# Editing a nanobody against ribosomal protein L17

Target, 50S ribosomal protein L17 from Termititenax: MRHKYGYNKLHKPTDQRIAMLKSLAVAVFRHNRVETTEARAKELRKMVDGIITLVKKGDLSSRRRVISLLLGDKDLVKQLYAGKERFGKRSSGYSRLIQAGQRRGDAAKMVLFELVDAAA

Starting nanobody: QVQLQESGGGLVQPGGSLRLSCAASGTIASLFEMGWYRQAPGKERELVASIEFDGSTNYAESVEGRFTISRDNVKNTLYLQMNSLKPEDTAMYYCRDNVLGSWGQGTQVTVSS

A model of the two together, with the target as the first chain:
Amino acid sequence: MRHKYGYNKLHKPTDQRIAMLKSLAVAVFRHNRVETTEARAKELRKMVDGIITLVKKGDLSSRRRVISLLLGDKDLVKQLYAGKERFGKRSSGYSRLIQAGQRRGDAAKMVLFELVDAAA
Amino acid sequence: QVQLQESGGGLVQPGGSLRLSCAASGTIASLFEMGWYRQAPGKERELVASIEFDGSTNYAESVEGRFTISRDNVKNTLYLQMNSLKPEDTAMYYCRDNVLGSWGQGTQVTVSS
């Protein structure tokens, strides 16, 4: 006799992971650094770079997308646009990952994800 | 900046219960991977319980079945329900934001006759 797992969970795994990444992005832009797993940090870098690209583009549709990606935090978005010169002209390299050891239990590699300015 | 303030500690008899609270200021909705830690005199700080973004929980073996971590995202508050308390649970209890690496100041729990 076989049982299927319930299809009807409250949230799909993809929706939870995207929500988690958006929340990490808010934390990075607010606090400059977060602790997370290396796997999450690689995904976060893609999202952070995408947000910065949209900020540099500067049109209305891009700004609406940034607001959505940053969970509707309009004050953060306003601050980010006001300071967009910090990112310079390059298209990447806005973050660094600093090894922070392994998490107990599952041995996940932990990193500090930190924004860096492109001032040079 | 995240600020964490613990409360709810105190003196209790063995077998008793306490509920610790940790009030967090700042954005809680999606970023709070949180933990309760404790430090007994002469010992290193140890993880007691943690809660991940998706609500998954982890417990130290010494407290599993007796302690329950939970959070209220509306009130930005983390809880630790401690039942069947033992003298070996006596320690300073700290709340930590495991995303930002921030600590509270701690609340003392003392279990004695």
């Amino acid at each position: 006799m076989r049982h299927k797992y319930g299809y009807n969970k409250l949230h799909k795994p993809t929706d939870q992971r995207i929500a988690m990444l958006k929340s990490l992005a808010v934390a990075v832009f607010r606090h400059n650094r977060v602790e997370t797993t290396e796997a999450r940090a690689k995904e976060l870098r893609k999202m952070v770079d995408g947000i910065i690209t949209l900020v540099k583009k500067g049109d209305l549709s891009s700004r609406r997308r940034v607001i959505s990606l940053l969970l509707g935090d309009k004050d953060l978005v306003k601050q980010l646009y006001a300071g967009k010169e910090r990112f310079g002209k390059r298209s990447s390299g806005y973050s660094r990952l600093i090894q922070a050891g392994q998490r107990r239990g599952d041995a996940a590699k932990m990193v500090l994800f930190e924004l860096v300015d492109a001032a040079a | 900046q995240v600020q964490l303030q613990e409360s709810g500690g105190g003196l209790v008899q063995p077998g008793g219960s306490l509920r610790l609270s940790c009030a967090a200021s700042g954005t809680i909705a999606s970023l709070f991977e949180m933990g309760w830690y404790r430090q007994a005199p002469g010992k290193e700080r140890e993880l007691v319980a943690s809660i991940e973004f998706d609500g998954s929980t982890n417990y130290a073996e010494s407290v599993e079945g007796r302690f329950t971590i939970s959070r209220d995202n509306v009130k930005n508050t983390l809880y630790l329900q401690m039942n069947s308390l033992k003298p070996e649970d006596t320690a300073m209890y700290y709340c930590r934001d495991n995303v930002l690496g921030s600590w509270g100041q701690g609340t003392q729990v003392t279990v004695s006759s």

The site spans helices and a neighbouring strand of the target. Binder Phe53 in CDR2 rests on target Ala19 and Met20, and binder Glu33 in CDR1 pairs with target Arg40. In CDR3, Arg96 pairs with target Glu35, Leu100 lies against target His31, and Val99 meets target Leu24 and Val34 while hydrogen-bonding to Glu35, backbone to backbone. Numbering is sequential along each chain and follows no antibody scheme.

All structures and changes in binding here are computed predictions, untested by experiment.

## The CDR2 flank and the helical face

The first mutant is Asn58Tyr, and the modelled interface improves. Asn58 in CDR2 has no lasting partner, whereas tyrosine just reaches Gly105 in a target loop. Binder Glu52 also gains salt bridges to target Arg40 and Arg103, so the benefit may be largely indirect. This mutant becomes the running best.

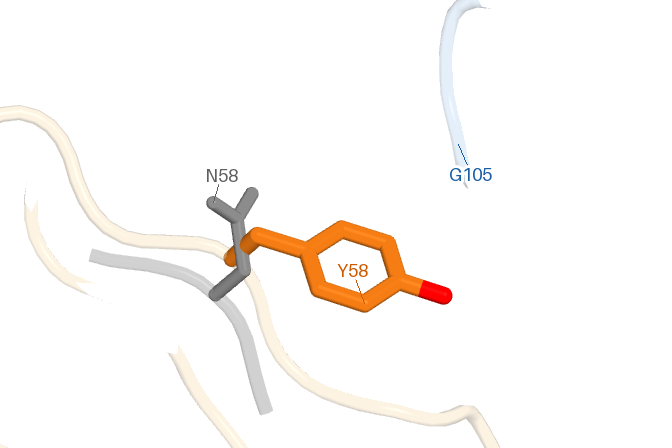
Asn58Tyr beside target Gly105, with the old side chain gray, the new one orange and the target blue. In every panel, a dashed line is a polar contact in that particular model; the text goes by what most predictions agree on, which may be fewer bonds.

Phe32Gln is predicted to destabilize the complex strongly. The CDR1 phenylalanine sits against Ser23 and Leu24 on a target helix, while glutamine only grazes Ser23. In this pose, nothing seems to make up for the ring's packing, and Phe32 stays.

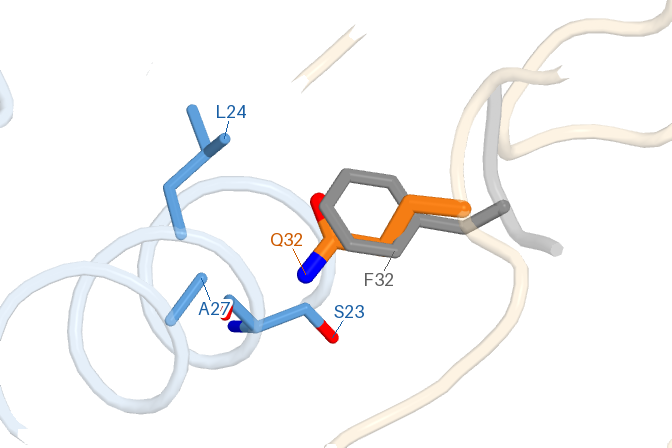
Phe32Gln with target Ser23, Leu24 and Ala27.

## CDR3 at target His31

With Leu100His, the modelled interface deteriorates sharply. Leucine leans on target His31, but the histidine mutant cannot be placed reliably. A polar ring may be a poor substitute for an aliphatic chain here, though there are no new contacts to confirm it.

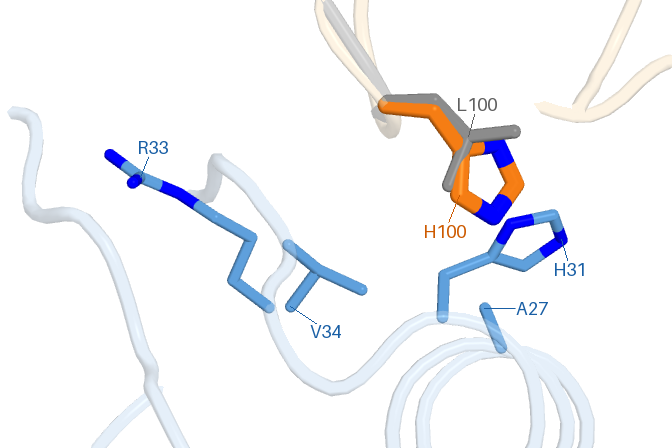
Leu100His laid onto the earlier pose, with target Ala27, His31, Arg33 and Val34.

Leu100Ile is also predicted to destabilize the complex, though less severely. Isoleucine still lies against target His31, so the contacts do not explain the loss. Its branch point, closer to the backbone, may fit less comfortably. The running best keeps leucine.

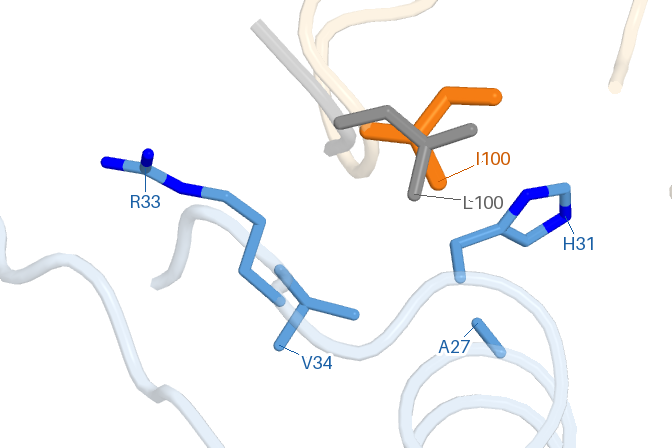
Leu100Ile with target Ala27, His31, Arg33 and Val34.

## The basic patch and the CDR1 side

Glu52Leu makes the modelled interface much worse. The CDR2 glutamate forms salt bridges with target Arg40 and Arg103, which leucine cannot do, and no dependable pose emerges. This positive patch probably needs a negative partner.

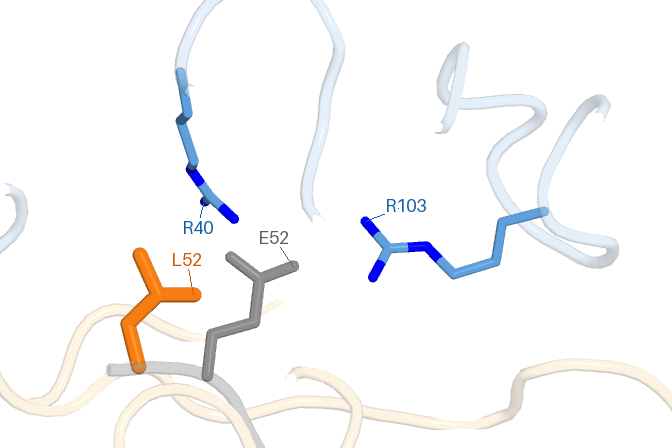
Glu52Leu with target Arg40 and Arg103.

For Phe32Asp, the prediction is a large destabilization. Aspartate hydrogen-bonds to target Ser23 but gives up the ring's packing there and on Leu24. The new bond apparently cannot repay that loss and the likely cost of placing a charge near a nonpolar surface.

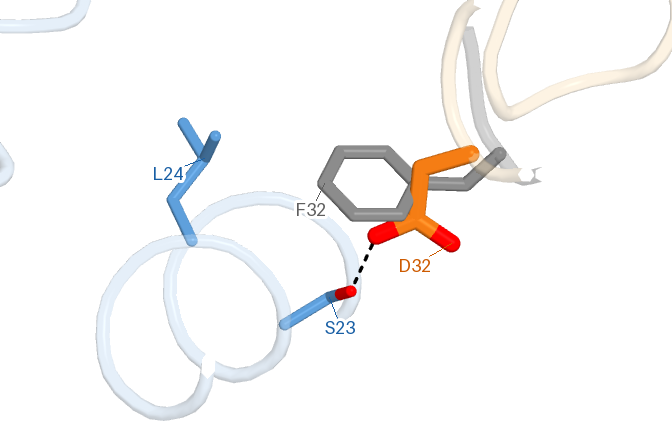
Phe32Asp with target Ser23 and Leu24.

After Thr27Pro, the modelled interface deteriorates. This CDR1 threonine contacts target Arg30 and His31, while proline retains only His31. The lost contact or proline's constraint on the backbone could be responsible. The running best still carries Asn58Tyr alone.

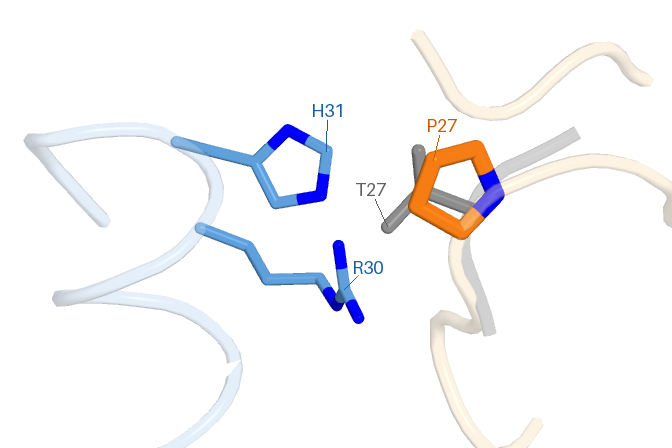
Thr27Pro with target Arg30 and His31.

## Across the binding loops

Ala29Met, Tyr58Pro and Arg96Ser together are predicted to destabilize the complex greatly. In the running best, Ala29 brushes target Ala27, Tyr58 brushes target Gly105, and Arg96 pairs with target Glu35. The mutant has no trustworthy pose. A bulkier CDR1, a constrained CDR2 and a missing charge are all possible causes, and they cannot be separated.

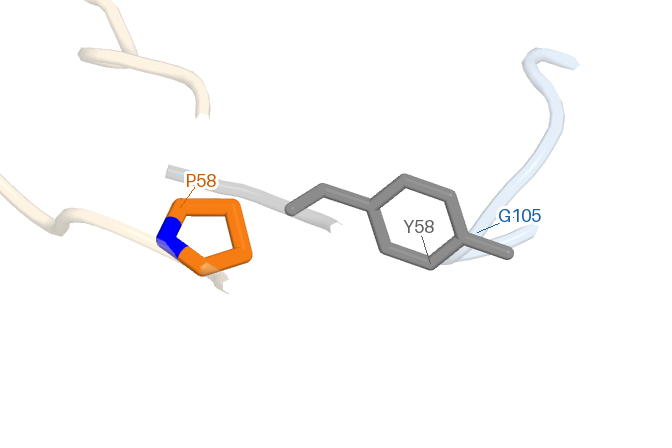
Tyr58Pro with target Gly105.

The next mutant combines Glu52Asp, Phe53Tyr and Gly101Arg, and the modelled interface improves. The shorter Asp52 keeps the salt bridges to target Arg40 and Arg103. Where Phe53 covers target Ala19 and Met20, Tyr53 lies against Gln16, Arg17, Met20 and Arg40, a partly polar setting that may suit a ring with a hydroxyl. In CDR3, Gly101 has no stable contact, but Arg101 pairs with target Glu35 and rests on target Leu112.

The pose also shifts. Binder Leu31 reaches target Ala19, binder Glu33 switches from target Arg40 to Arg103, and binder Arg96 releases Glu35. No single edit can take the credit, and all three enter the running best.

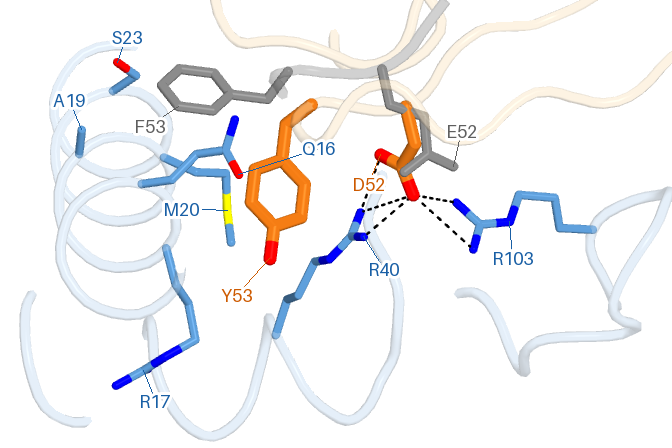
Phe53Tyr and Glu52Asp with target Gln16, Arg17, Ala19, Met20, Ser23, Arg40 and Arg103.

## Around target Glu35 and Met20

Arg101Tyr brings a steep predicted loss of stability. Arginine offers a charge to target Glu35 and packing to target Leu112. Tyrosine could in principle pack but cannot form the salt bridge, a plausible cause that remains uncertain because the mutant's placement is unresolved.

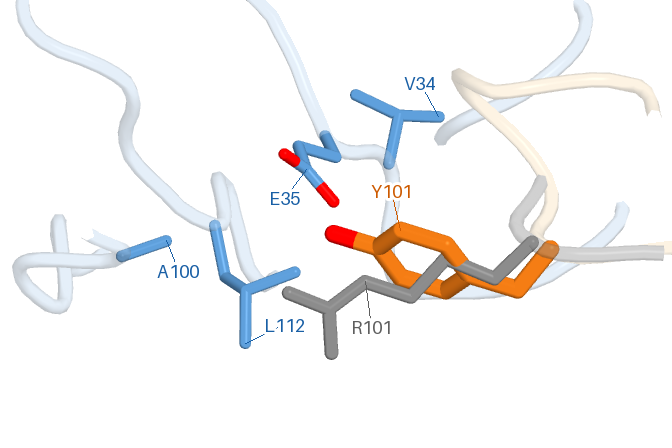
Arg101Tyr laid onto the earlier pose, with target Val34, Glu35, Ala100 and Leu112.

The modelled interface deteriorates badly with Tyr53Ala. Alanine keeps target Met20 but loses the ring's contacts with Gln16, Arg17 and Arg40. The binder moves and its Leu31 leaves target Ala19, suggesting that the ring helps set the pose.

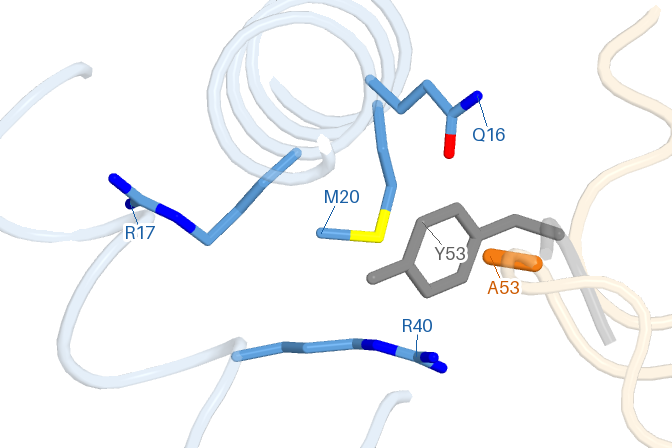
Tyr53Ala with target Gln16, Arg17, Met20 and Arg40.

Asn98Phe is likewise predicted to be strongly destabilizing. Either CDR3 side chain only skims target Glu35, but the pose changes. Binder Phe32 gains target Met20 and binder Glu33 regains target Arg40, while binder Leu31 loses target Ala19 and binder Asp52 loses target Arg103. The added bulk seems to force a poor trade, and the running best is unchanged.

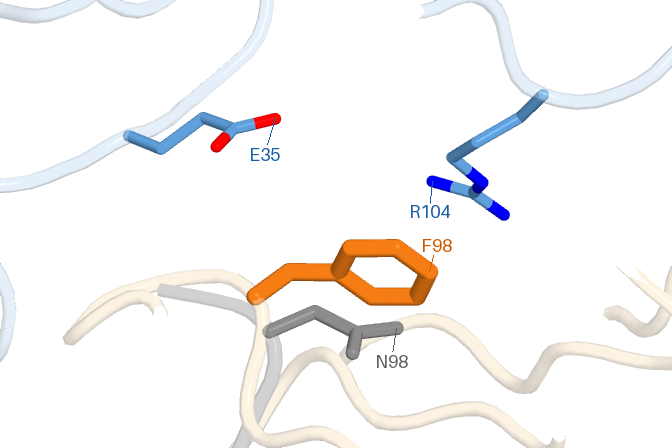
Asn98Phe with target Glu35 and Arg104.

## CDR1 at target Ser23

Phe32Gln is now made on the current running best, and the modelled interface improves. Phenylalanine presses on target Ser23, Leu24 and Ala27, which glutamine touches only lightly, but neighbouring binder Leu31 gains a backbone hydrogen bond to Ser23. The same edit is strongly unfavorable in the earlier design, so the intervening shift in pose may be what lets a slimmer side chain make room for this bond. Gln32 is carried forward.

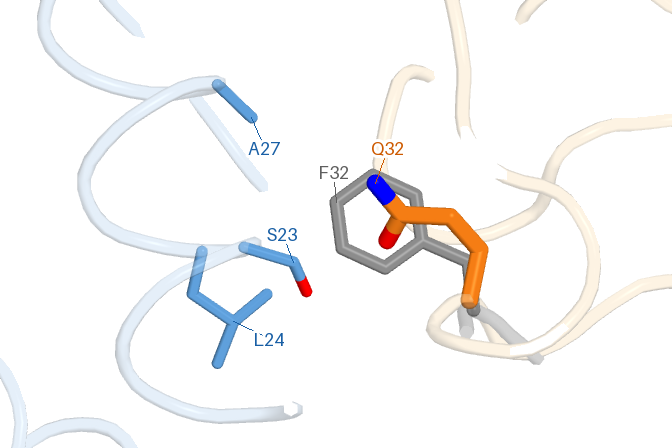
Phe32Gln beside target Ser23, Leu24 and Ala27.

Gln32Lys is predicted to destabilize the complex severely. Glutamine's light contact with target Ser23, Leu24 and Ala27 gives way to a model with no reliable placement. As with aspartate earlier, a charge may be unwelcome against this uncharged stretch of helix.

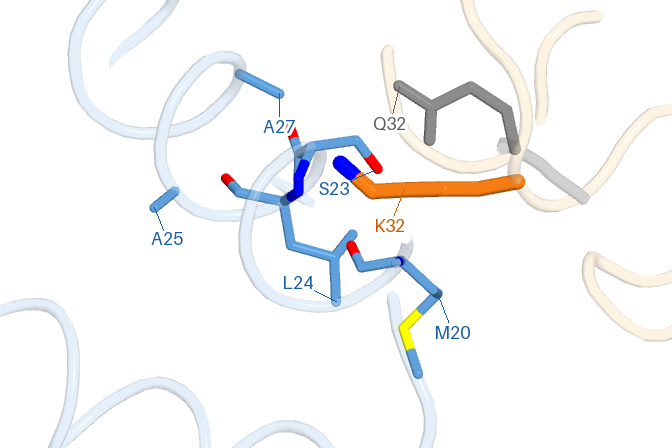
Gln32Lys laid onto the earlier pose, with target Met20, Ser23, Leu24, Ala25 and Ala27.

## The target arginines and their neighbours

With Glu33Asp, Tyr58Pro and Asn98Arg combined, the modelled interface deteriorates greatly. Beforehand, Glu33 pairs with target Arg103, Tyr58 now lies along target Arg104 and Gly105, and Asn98 grazes target Glu35. Afterwards the pose is too uncertain to read. Tyr58Pro recurs from another strongly unfavorable mutant, but it is never tested alone and cannot be singled out.

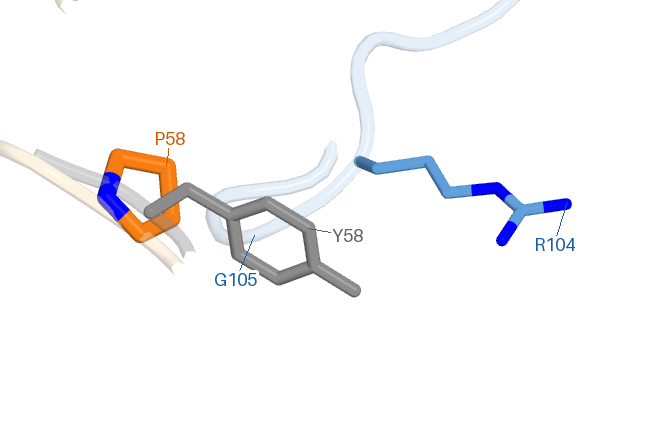
Tyr58Pro laid onto the earlier pose, with target Arg104 and Gly105.

Asp52Asn causes a large predicted destabilization. The salt bridges to target Arg40 and Arg103 dwindle to faint contact. Since asparagine is nearly the same shape as aspartate, the result points to charge as the requirement, in agreement with Glu52Leu.

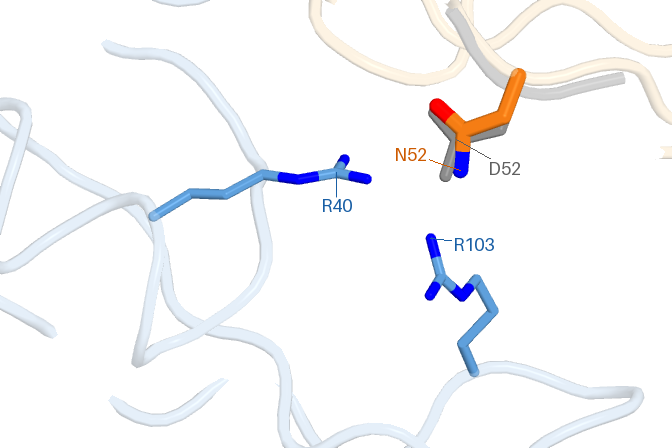
Asp52Asn with target Arg40 and Arg103.

Tyr53Met leaves the modelled interface far worse. Methionine keeps target Met20 and Arg40 and adds Leu24, but loses Gln16 and Arg17. As the pose shifts, binder Gln32 settles on target Ser23, while binder Leu31 loses its packing on Ala19 and Ser23 and its backbone hydrogen bond. As with alanine, removing the ring appears to unseat CDR1.

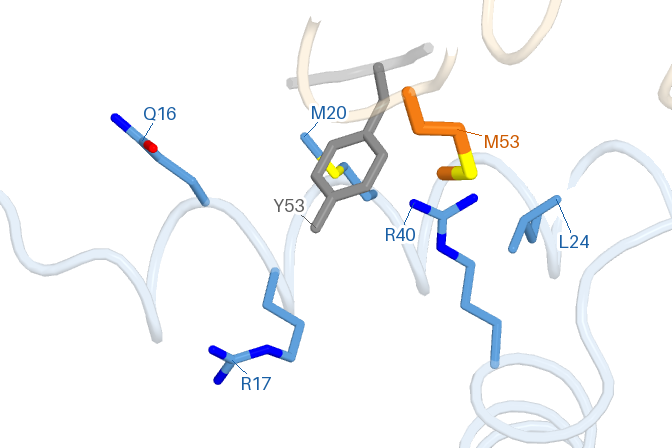
Tyr53Met with target Gln16, Arg17, Met20, Leu24 and Arg40.

## The whole interface

The overall best carries Phe32Gln, Glu52Asp, Phe53Tyr, Asn58Tyr and Gly101Arg. Its interface is modelled with confidence and is predicted to be far better than the starting one.

Final nanobody: QVQLQESGGGLVQPGGSLRLSCAASGTIASLQEMGWYRQAPGKERELVASIDYDGSTYYAESVEGRFTISRDNVKNTLYLQMNSLKPEDTAMYYCRDNVLRSWGQGTQVTVSS

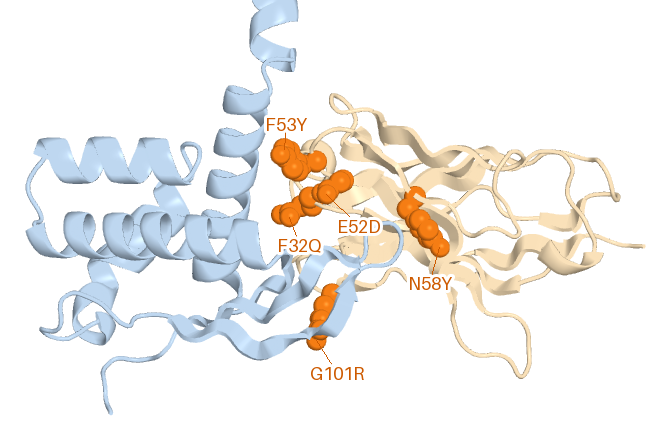
The final complex, with the target pale blue, the binder pale orange and side chains that differ from the start as orange spheres.

The predictions favor a binder that complements the target's charges. That means an acid at binder position 52 for target Arg40 and Arg103, supported by binder Glu33, and an arginine at binder position 101 for target Glu35 and Leu112.

For packing, they favor an aromatic ring at binder position 53, here tyrosine, against the target helix around Met20. Binder Tyr58 and framework Leu47 meet the target loop at Arg104. Binder Val99 supplies nonpolar contact and a backbone bond to the target strand, and leucine is the best residue tried at binder position 100, against target His31. Binder position 32 does best uncharged, with phenylalanine preferred in the earlier pose and glutamine where binder Leu31 can hydrogen-bond to target Ser23.

Within the binder, the predictions argue against neutralizing position 52 or 101, removing the ring at 53, charging 32, or placing phenylalanine at 98 or proline at 27. They also suggest that a rejected edit is worth revisiting once the pose has moved.